# A nanobody against an MbcA/ParS/Xre antitoxin

The target is an MbcA/ParS/Xre antitoxin family protein from Pseudomonadaceae.

Target sequence: MLLALLWDKAWPSQGKPKWISTRRVRALAKAVNQSAIEIFGNQKETERWLKAPNKALGGNSPASLCKTEDGAIQVRRVLHAVKW

Starting nanobody, numbered sequentially along the chain: QVQLVESGGGLVQAGDSLTLSCAASGRTSSIFRMGWFRQHPGKEREFVASILWRSGRTYYADSVKGRFTISRDDVKNMVYLQMNSLKPEDTAVYYCAAQLLESIYQGGFTPDYWGQGTQVTVSS

Structure prediction before any mutation:
Amino acid sequence: MLLALLWDKAWPSQGKPKWISTRRVRALAKAVNQSAIEIFGNQKETERWLKAPNKALGGNSPASLCKTEDGAIQVRRVLHAVKW
Amino acid sequence: QVQLVESGGGLVQAGDSLTLSCAASGRTSSIFRMGWFRQHPGKEREFVASILWRSGRTYYADSVKGRFTISRDDVKNMVYLQMNSLKPEDTAVYYCAAQLLESIYQGGFTPDYWGQGTQVTVSS
């Protein structure tokens, strides 16, 4: 865990090591899936939304964006904006 | 492609109950959610309640929680708003609204269709 050299960045100025980012990406992806289930009501509709191209995400699917930290944050923001 | 028709509005006394209905017709197979908004004189429309079509999950504005209940009949494509313990502050034109799956998949957040509105007046 301390060998997170894939960041190639100093923590104070450039962000987190790679292994922290991977764990964080997984956590964000789980949070996205859970939030989507709360909104769409079941896993089937959630998967449909996660896999479909989405204009608010530049034509990317939510699932493809959840492979990176920044993408997952973007998807979470879209889910929070669904509220009326 | 979707038409929404509200009914059930009227004049009632404070403390009374009233049920609003909204009939959806046309291409209703792709409805993602329906809901109710209201517009007080001189103000913008505000959210009241919504129901997600597939799951049946409901959401309410804080000002109506515990007094209003939204429900649906997905066979008849009807949405209802049961309004209990009405207050003069609930006086408004109530609008039915619908959003389609296409809109939400495209990243839209606002209703795609609106009804004509039905007046609810609560006298003290």

All structures and binding effects described here are computed, and none has been measured.

## CDR1 and CDR3 at target Phe40 and Val82

Tyrosine in place of the binder's Phe32, in CDR1, is predicted to weaken binding. The original ring rests against target Phe40, and the variant yields no reliable model of the complex. The added hydroxyl may be hard to accommodate in a nonpolar contact, but that is only an inference.

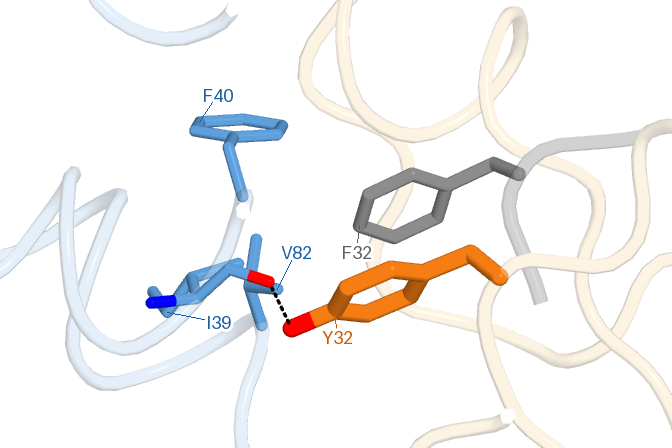
Tyrosine in place of Phe32 near target Ile39, Phe40 and Val82, with the old side chain gray, the new one orange and target residues blue. Dashes in these pictures mark polar contacts in a single prediction; the text follows the consensus of the predictions, so the two can differ.

With asparagine in place of Phe109, in CDR3, predicted affinity is higher. Phenylalanine lies against target Val78, Ala81 and Val82, and its backbone hydrogen-bonds to target Trp84. Asparagine trades these for a hydrogen bond to the backbone of target Lys83, while binder Gln99 gains one to Trp84. Binder Arg33 and Arg54 lose some packing, so the new polar contacts apparently outweigh several losses. The swap is carried forward.

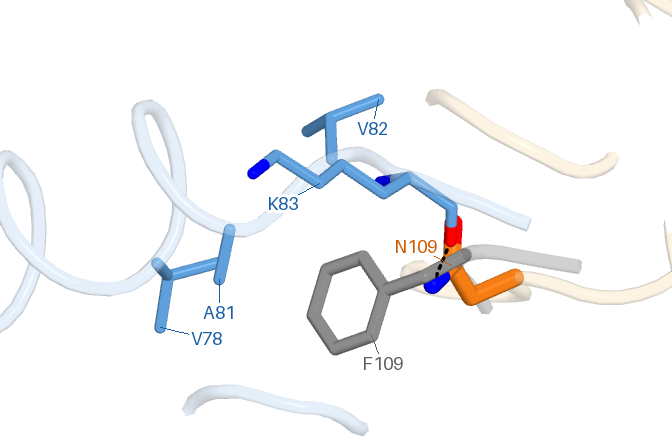
Asparagine in place of Phe109, with target Val78, Ala81, Val82 and Lys83.

## CDR2 beside target Ile39

Alanine in place of the binder's Ser55 is predicted to strengthen binding greatly. Serine only grazes target Glu38 and Ile39, whereas alanine settles against Ile39, probably because a methyl group suits that hydrocarbon neighbor better than a hydroxyl does. Binder Arg54 regains its packing with target Glu45, and the Asn109 backbone now hydrogen-bonds to target Trp84 as Gln99 gives up its bond. The best design so far now carries Ala55 and Asn109.

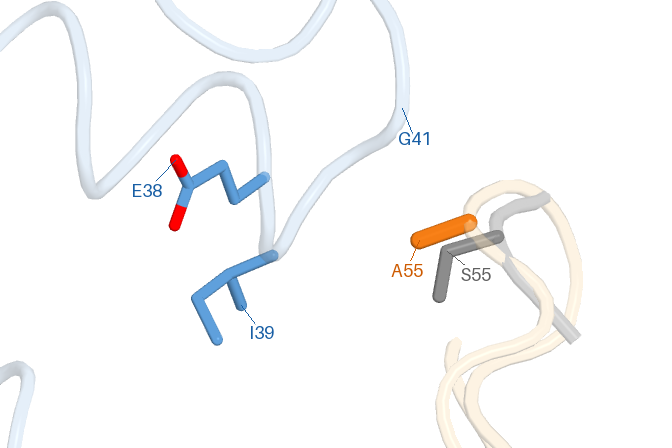
Alanine in place of Ser55, with target Glu38, Ile39 and Gly41.

## Around target Trp84

A variant with tryptophan in place of Pro111, in CDR3, scores far below the best design so far. Both side chains contact target Trp84, but with the larger one, binder Arg33, Phe37 and Ser50 all lose their hold on it. The bulky indole seems to displace Trp84 from the cradle these residues form.

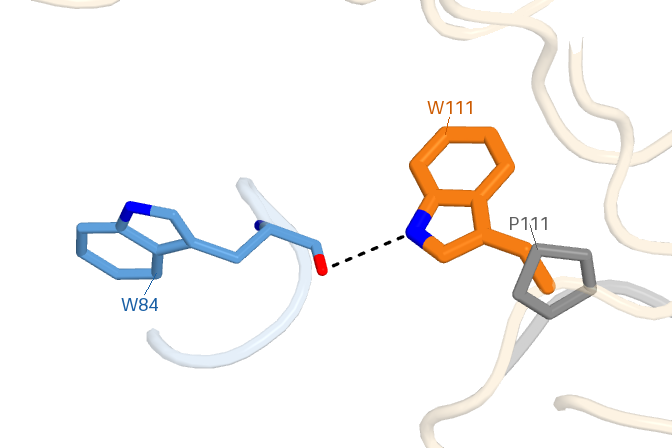
Tryptophan in place of Pro111, with target Trp84.

Next door, arginine in place of Thr110 is predicted to be harmful. Neither residue does more than brush target Trp84, so the long, charged side chain adds little. Elsewhere in the binder, Gln99 gains a hydrogen bond to Trp84 and Tyr59 meets target Val82, while Phe32 loses Val82. These mixed shifts offer no clear explanation.

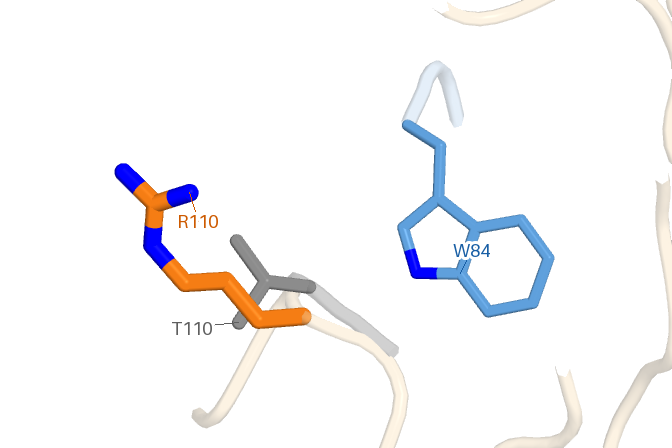
Arginine in place of Thr110, with target Trp84.

## Along CDR3

Predicted affinity is much lower with glutamine in place of the binder's Tyr105. Tyrosine lies against target Phe40, Arg48 and Trp49 and hydrogen-bonds to Glu45. Glutamine retains only Arg48 and Trp49, and binder Ile104 also comes away from Phe40. A flexible amide evidently cannot replace a ring that offers both a broad face and a polar tip.

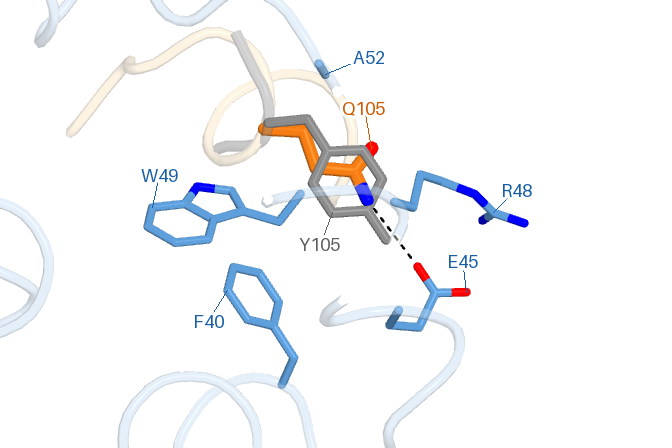
Glutamine in place of Tyr105, with target Phe40, Glu45, Arg48 and Trp49.

Glutamate in place of Asn109 is predicted to weaken binding sharply. In the best design so far, this asparagine hydrogen-bonds to the backbone of target Ala81 and Lys83, and through its own backbone to Trp84. Glutamate loses all three bonds and merely skims target Ala56 and Trp84. A carboxylate cannot donate hydrogen bonds to backbone carbonyls as an amide can, which likely contributes.

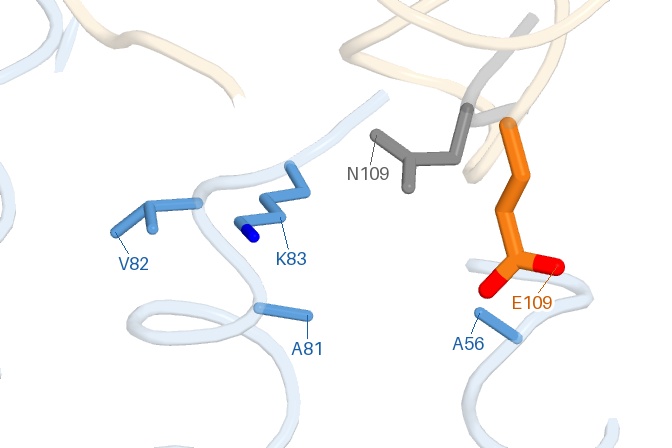
Glutamate in place of Asn109, with target Ala56, Ala81, Val82 and Lys83.

Leucine in place of the binder's Ile104 scores far below the best design so far. Both isomers touch target Phe40, so the visible differences lie elsewhere. Binder Gln106 loses its backbone hydrogen bond with target Lys55 and Arg54 leaves target Glu45, although Gln99 gains a bond to Trp84. Isoleucine's branch close to the backbone may help hold the loop in shape.

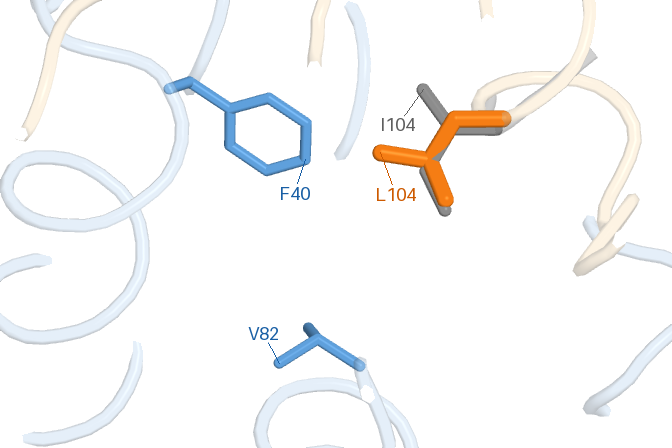
Leucine in place of Ile104, with target Phe40 and Val82.

Arginine in place of Asn109 is predicted to be very harmful. It keeps the hydrogen bond to the backbone of target Ala81 but loses those to Lys83 and Trp84, and binder Arg54 slips off target Glu45. Arginine has donors to spare, so the trouble is probably its length or charge. Among the residues tried here, the short, neutral amide seems to fit the target backbone best.

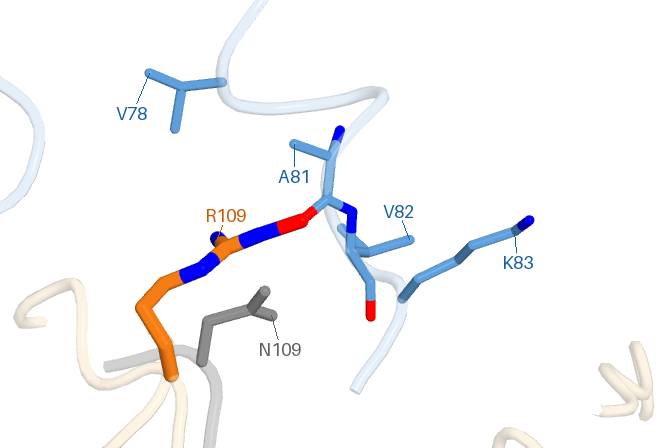
Arginine in place of Asn109, with target Val78, Ala81, Val82 and Lys83.

With phenylalanine in place of Ile104, predicted affinity is far lower. The ring keeps target Phe40 and reaches Val82. Binder Phe47 and Tyr60 also gain contacts with target Lys83, and Tyr59 with Val82. These gains do not account for the drop, though phenylalanine, like leucine, lacks the branching of isoleucine that the loop may depend on.

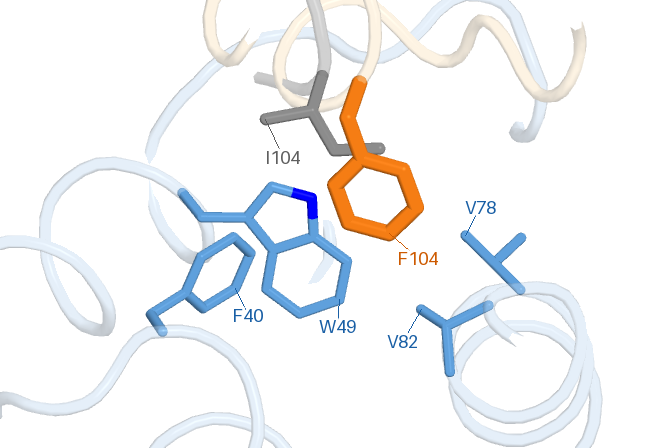
Phenylalanine in place of Ile104, with target Phe40, Trp49, Val78 and Val82.

Leucine in place of the binder's Gly107 is predicted to weaken binding severely. Glycine sits at the edge of contact with target Asn54, Lys55 and Ala56, and with leucine the complex cannot be modelled confidently. There may be no room for a side chain, or the loop may need backbone angles that favor glycine.

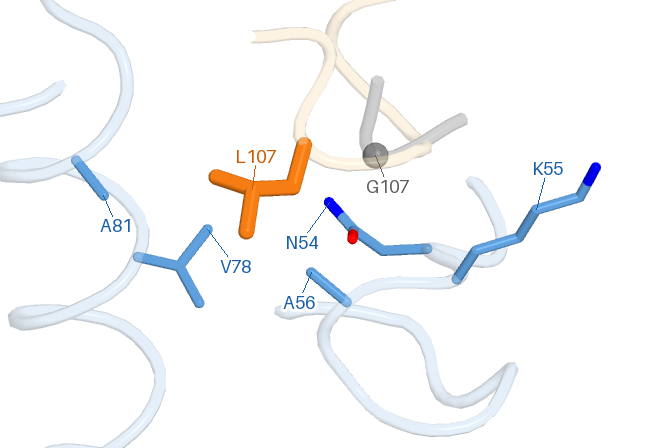
Leucine in place of Gly107, with target Asn54, Lys55, Ala56, Val78 and Ala81.

A variant carrying tyrosine in place of Gln99, at the base of CDR3, scores well below the best design so far. Glutamine lies against target Trp84, and tyrosine leaves the placement of the nanobody uncertain. As at position 111, a large ring may crowd the space that Trp84 needs.

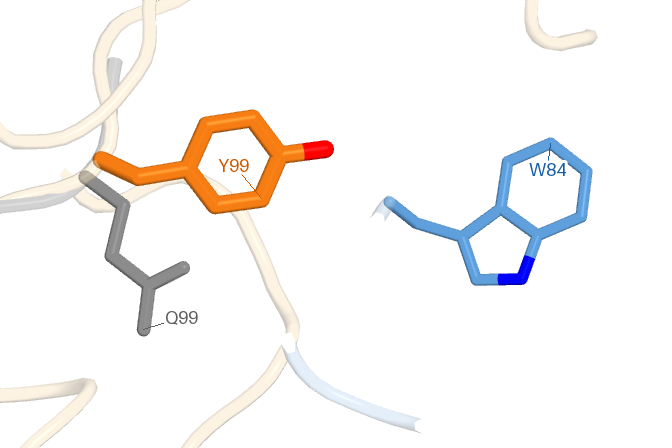
Tyrosine in place of Gln99, with target Trp84.

Predicted affinity is much lower with leucine in place of Tyr105. Leucine preserves the packing with target Phe40, Arg48 and Trp49 but cannot hydrogen-bond to Glu45. Target Val82 also exchanges binder Phe32 for Tyr59. Glutamine and leucine both lack the ring and lose the Glu45 bond, so either feature, or both, could be what matters.

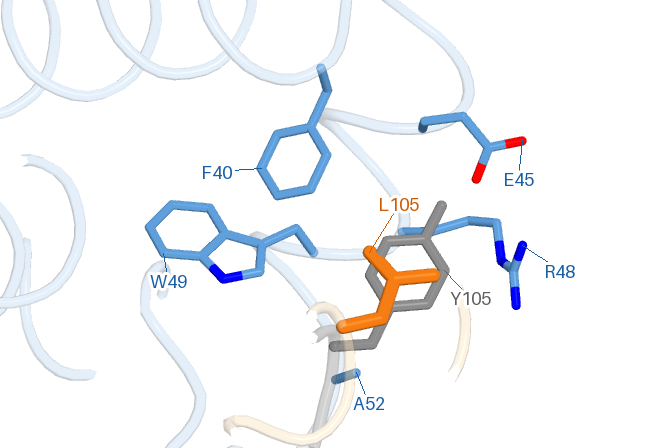
Leucine in place of Tyr105, with target Phe40, Glu45, Arg48 and Trp49.

Serine in place of Gly107 is predicted to be very harmful. Where glycine lightly touches target Asn54, Lys55 and Ala56, serine gives no dependable binding geometry. Since a small polar residue fares poorly as well as a large nonpolar one, the position probably needs glycine's flexibility or its lack of a side chain.

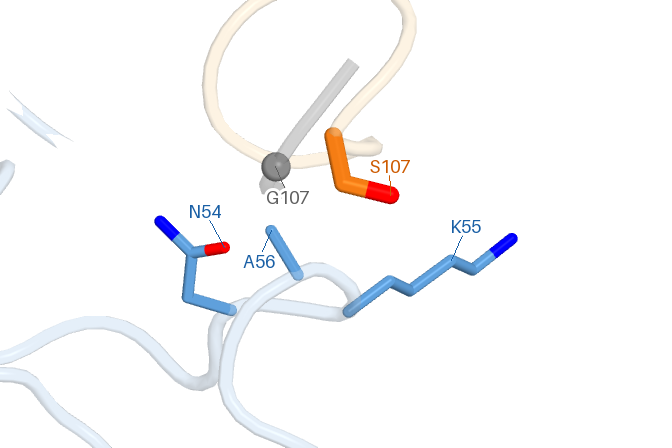
Serine in place of Gly107, with target Asn54, Lys55 and Ala56.

## CDR2 at target Glu45 and Lys83

Leucine in place of the binder's Arg54 is predicted to be harmless but no help. Arginine leans on target Glu45, while leucine only grazes Phe40, Gly41, Asn42 and Glu45. The salt bridge that Arg54 makes in the starting design is already absent from the best design so far, which may be why the charge is dispensable. Arg54 stays.

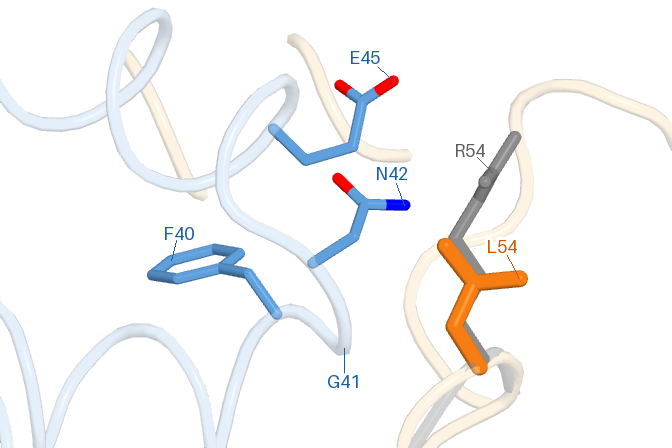
Leucine in place of Arg54, with target Phe40, Gly41, Asn42 and Glu45.

Phenylalanine in place of the binder's Tyr59 is predicted to weaken binding. Tyrosine rests against target Lys83, whereas phenylalanine loses that contact and only brushes Val82. The hydroxyl makes no hydrogen bond to the target in the best design so far, but it may extend the ring's reach or help position it.

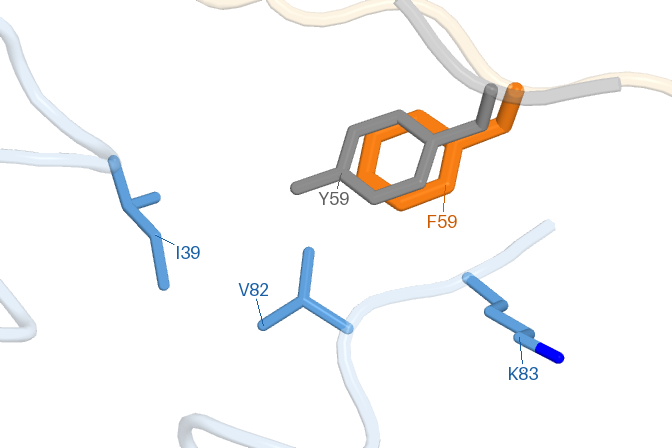
Phenylalanine in place of Tyr59, with target Ile39, Val82 and Lys83.

## What this target wants from a binder

The best design overall carries two swaps, alanine in place of Ser55 and asparagine in place of Phe109. Its predicted affinity is far higher than that of the starting design, and its modelled interface is moderately confident.

Final sequence: QVQLVESGGGLVQAGDSLTLSCAASGRTSSIFRMGWFRQHPGKEREFVASILWRAGRTYYADSVKGRFTISRDDVKNMVYLQMNSLKPEDTAVYYCAAQLLESIYQGGNTPDYWGQGTQVTVSS

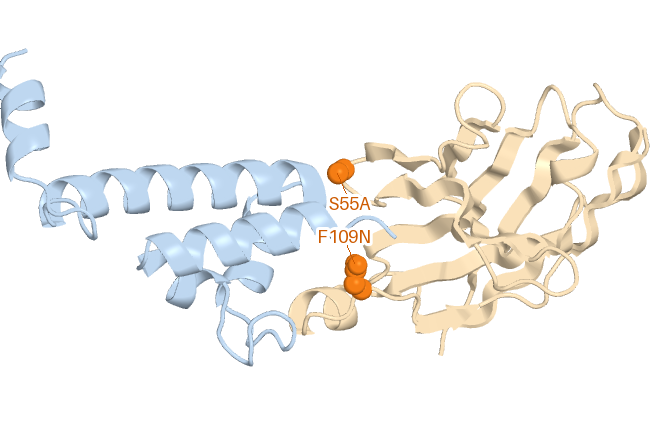
The whole final complex, with the target pale blue, the binder pale orange and the side chains that differ from the start as orange spheres.

The predictions favor a binder that holds two regions of the target. At the end of the target chain, Trp84 is cradled by binder Arg33, Phe37, Phe47, Ser50, Gln99 and Pro111. The backbone from target Ala81 to Trp84 suits a short, neutral amide at binder position 109, with Tyr59 against the Lys83 residue nearby.

Target Ile39 and Phe40 call for nonpolar partners of the right shape, namely binder Phe32, Ala55 and Ile104, alongside Leu52 and Leu101. Binder position 105 favors tyrosine, which spans target Phe40, Arg48 and Trp49 and reaches Glu45. Position 107 is best left as glycine, while position 54 accepts arginine or leucine.

The predictions argue against large rings at binder positions 99 and 111, long charged side chains at 109 and 110, and even conservative swaps at 32, 59 and 104.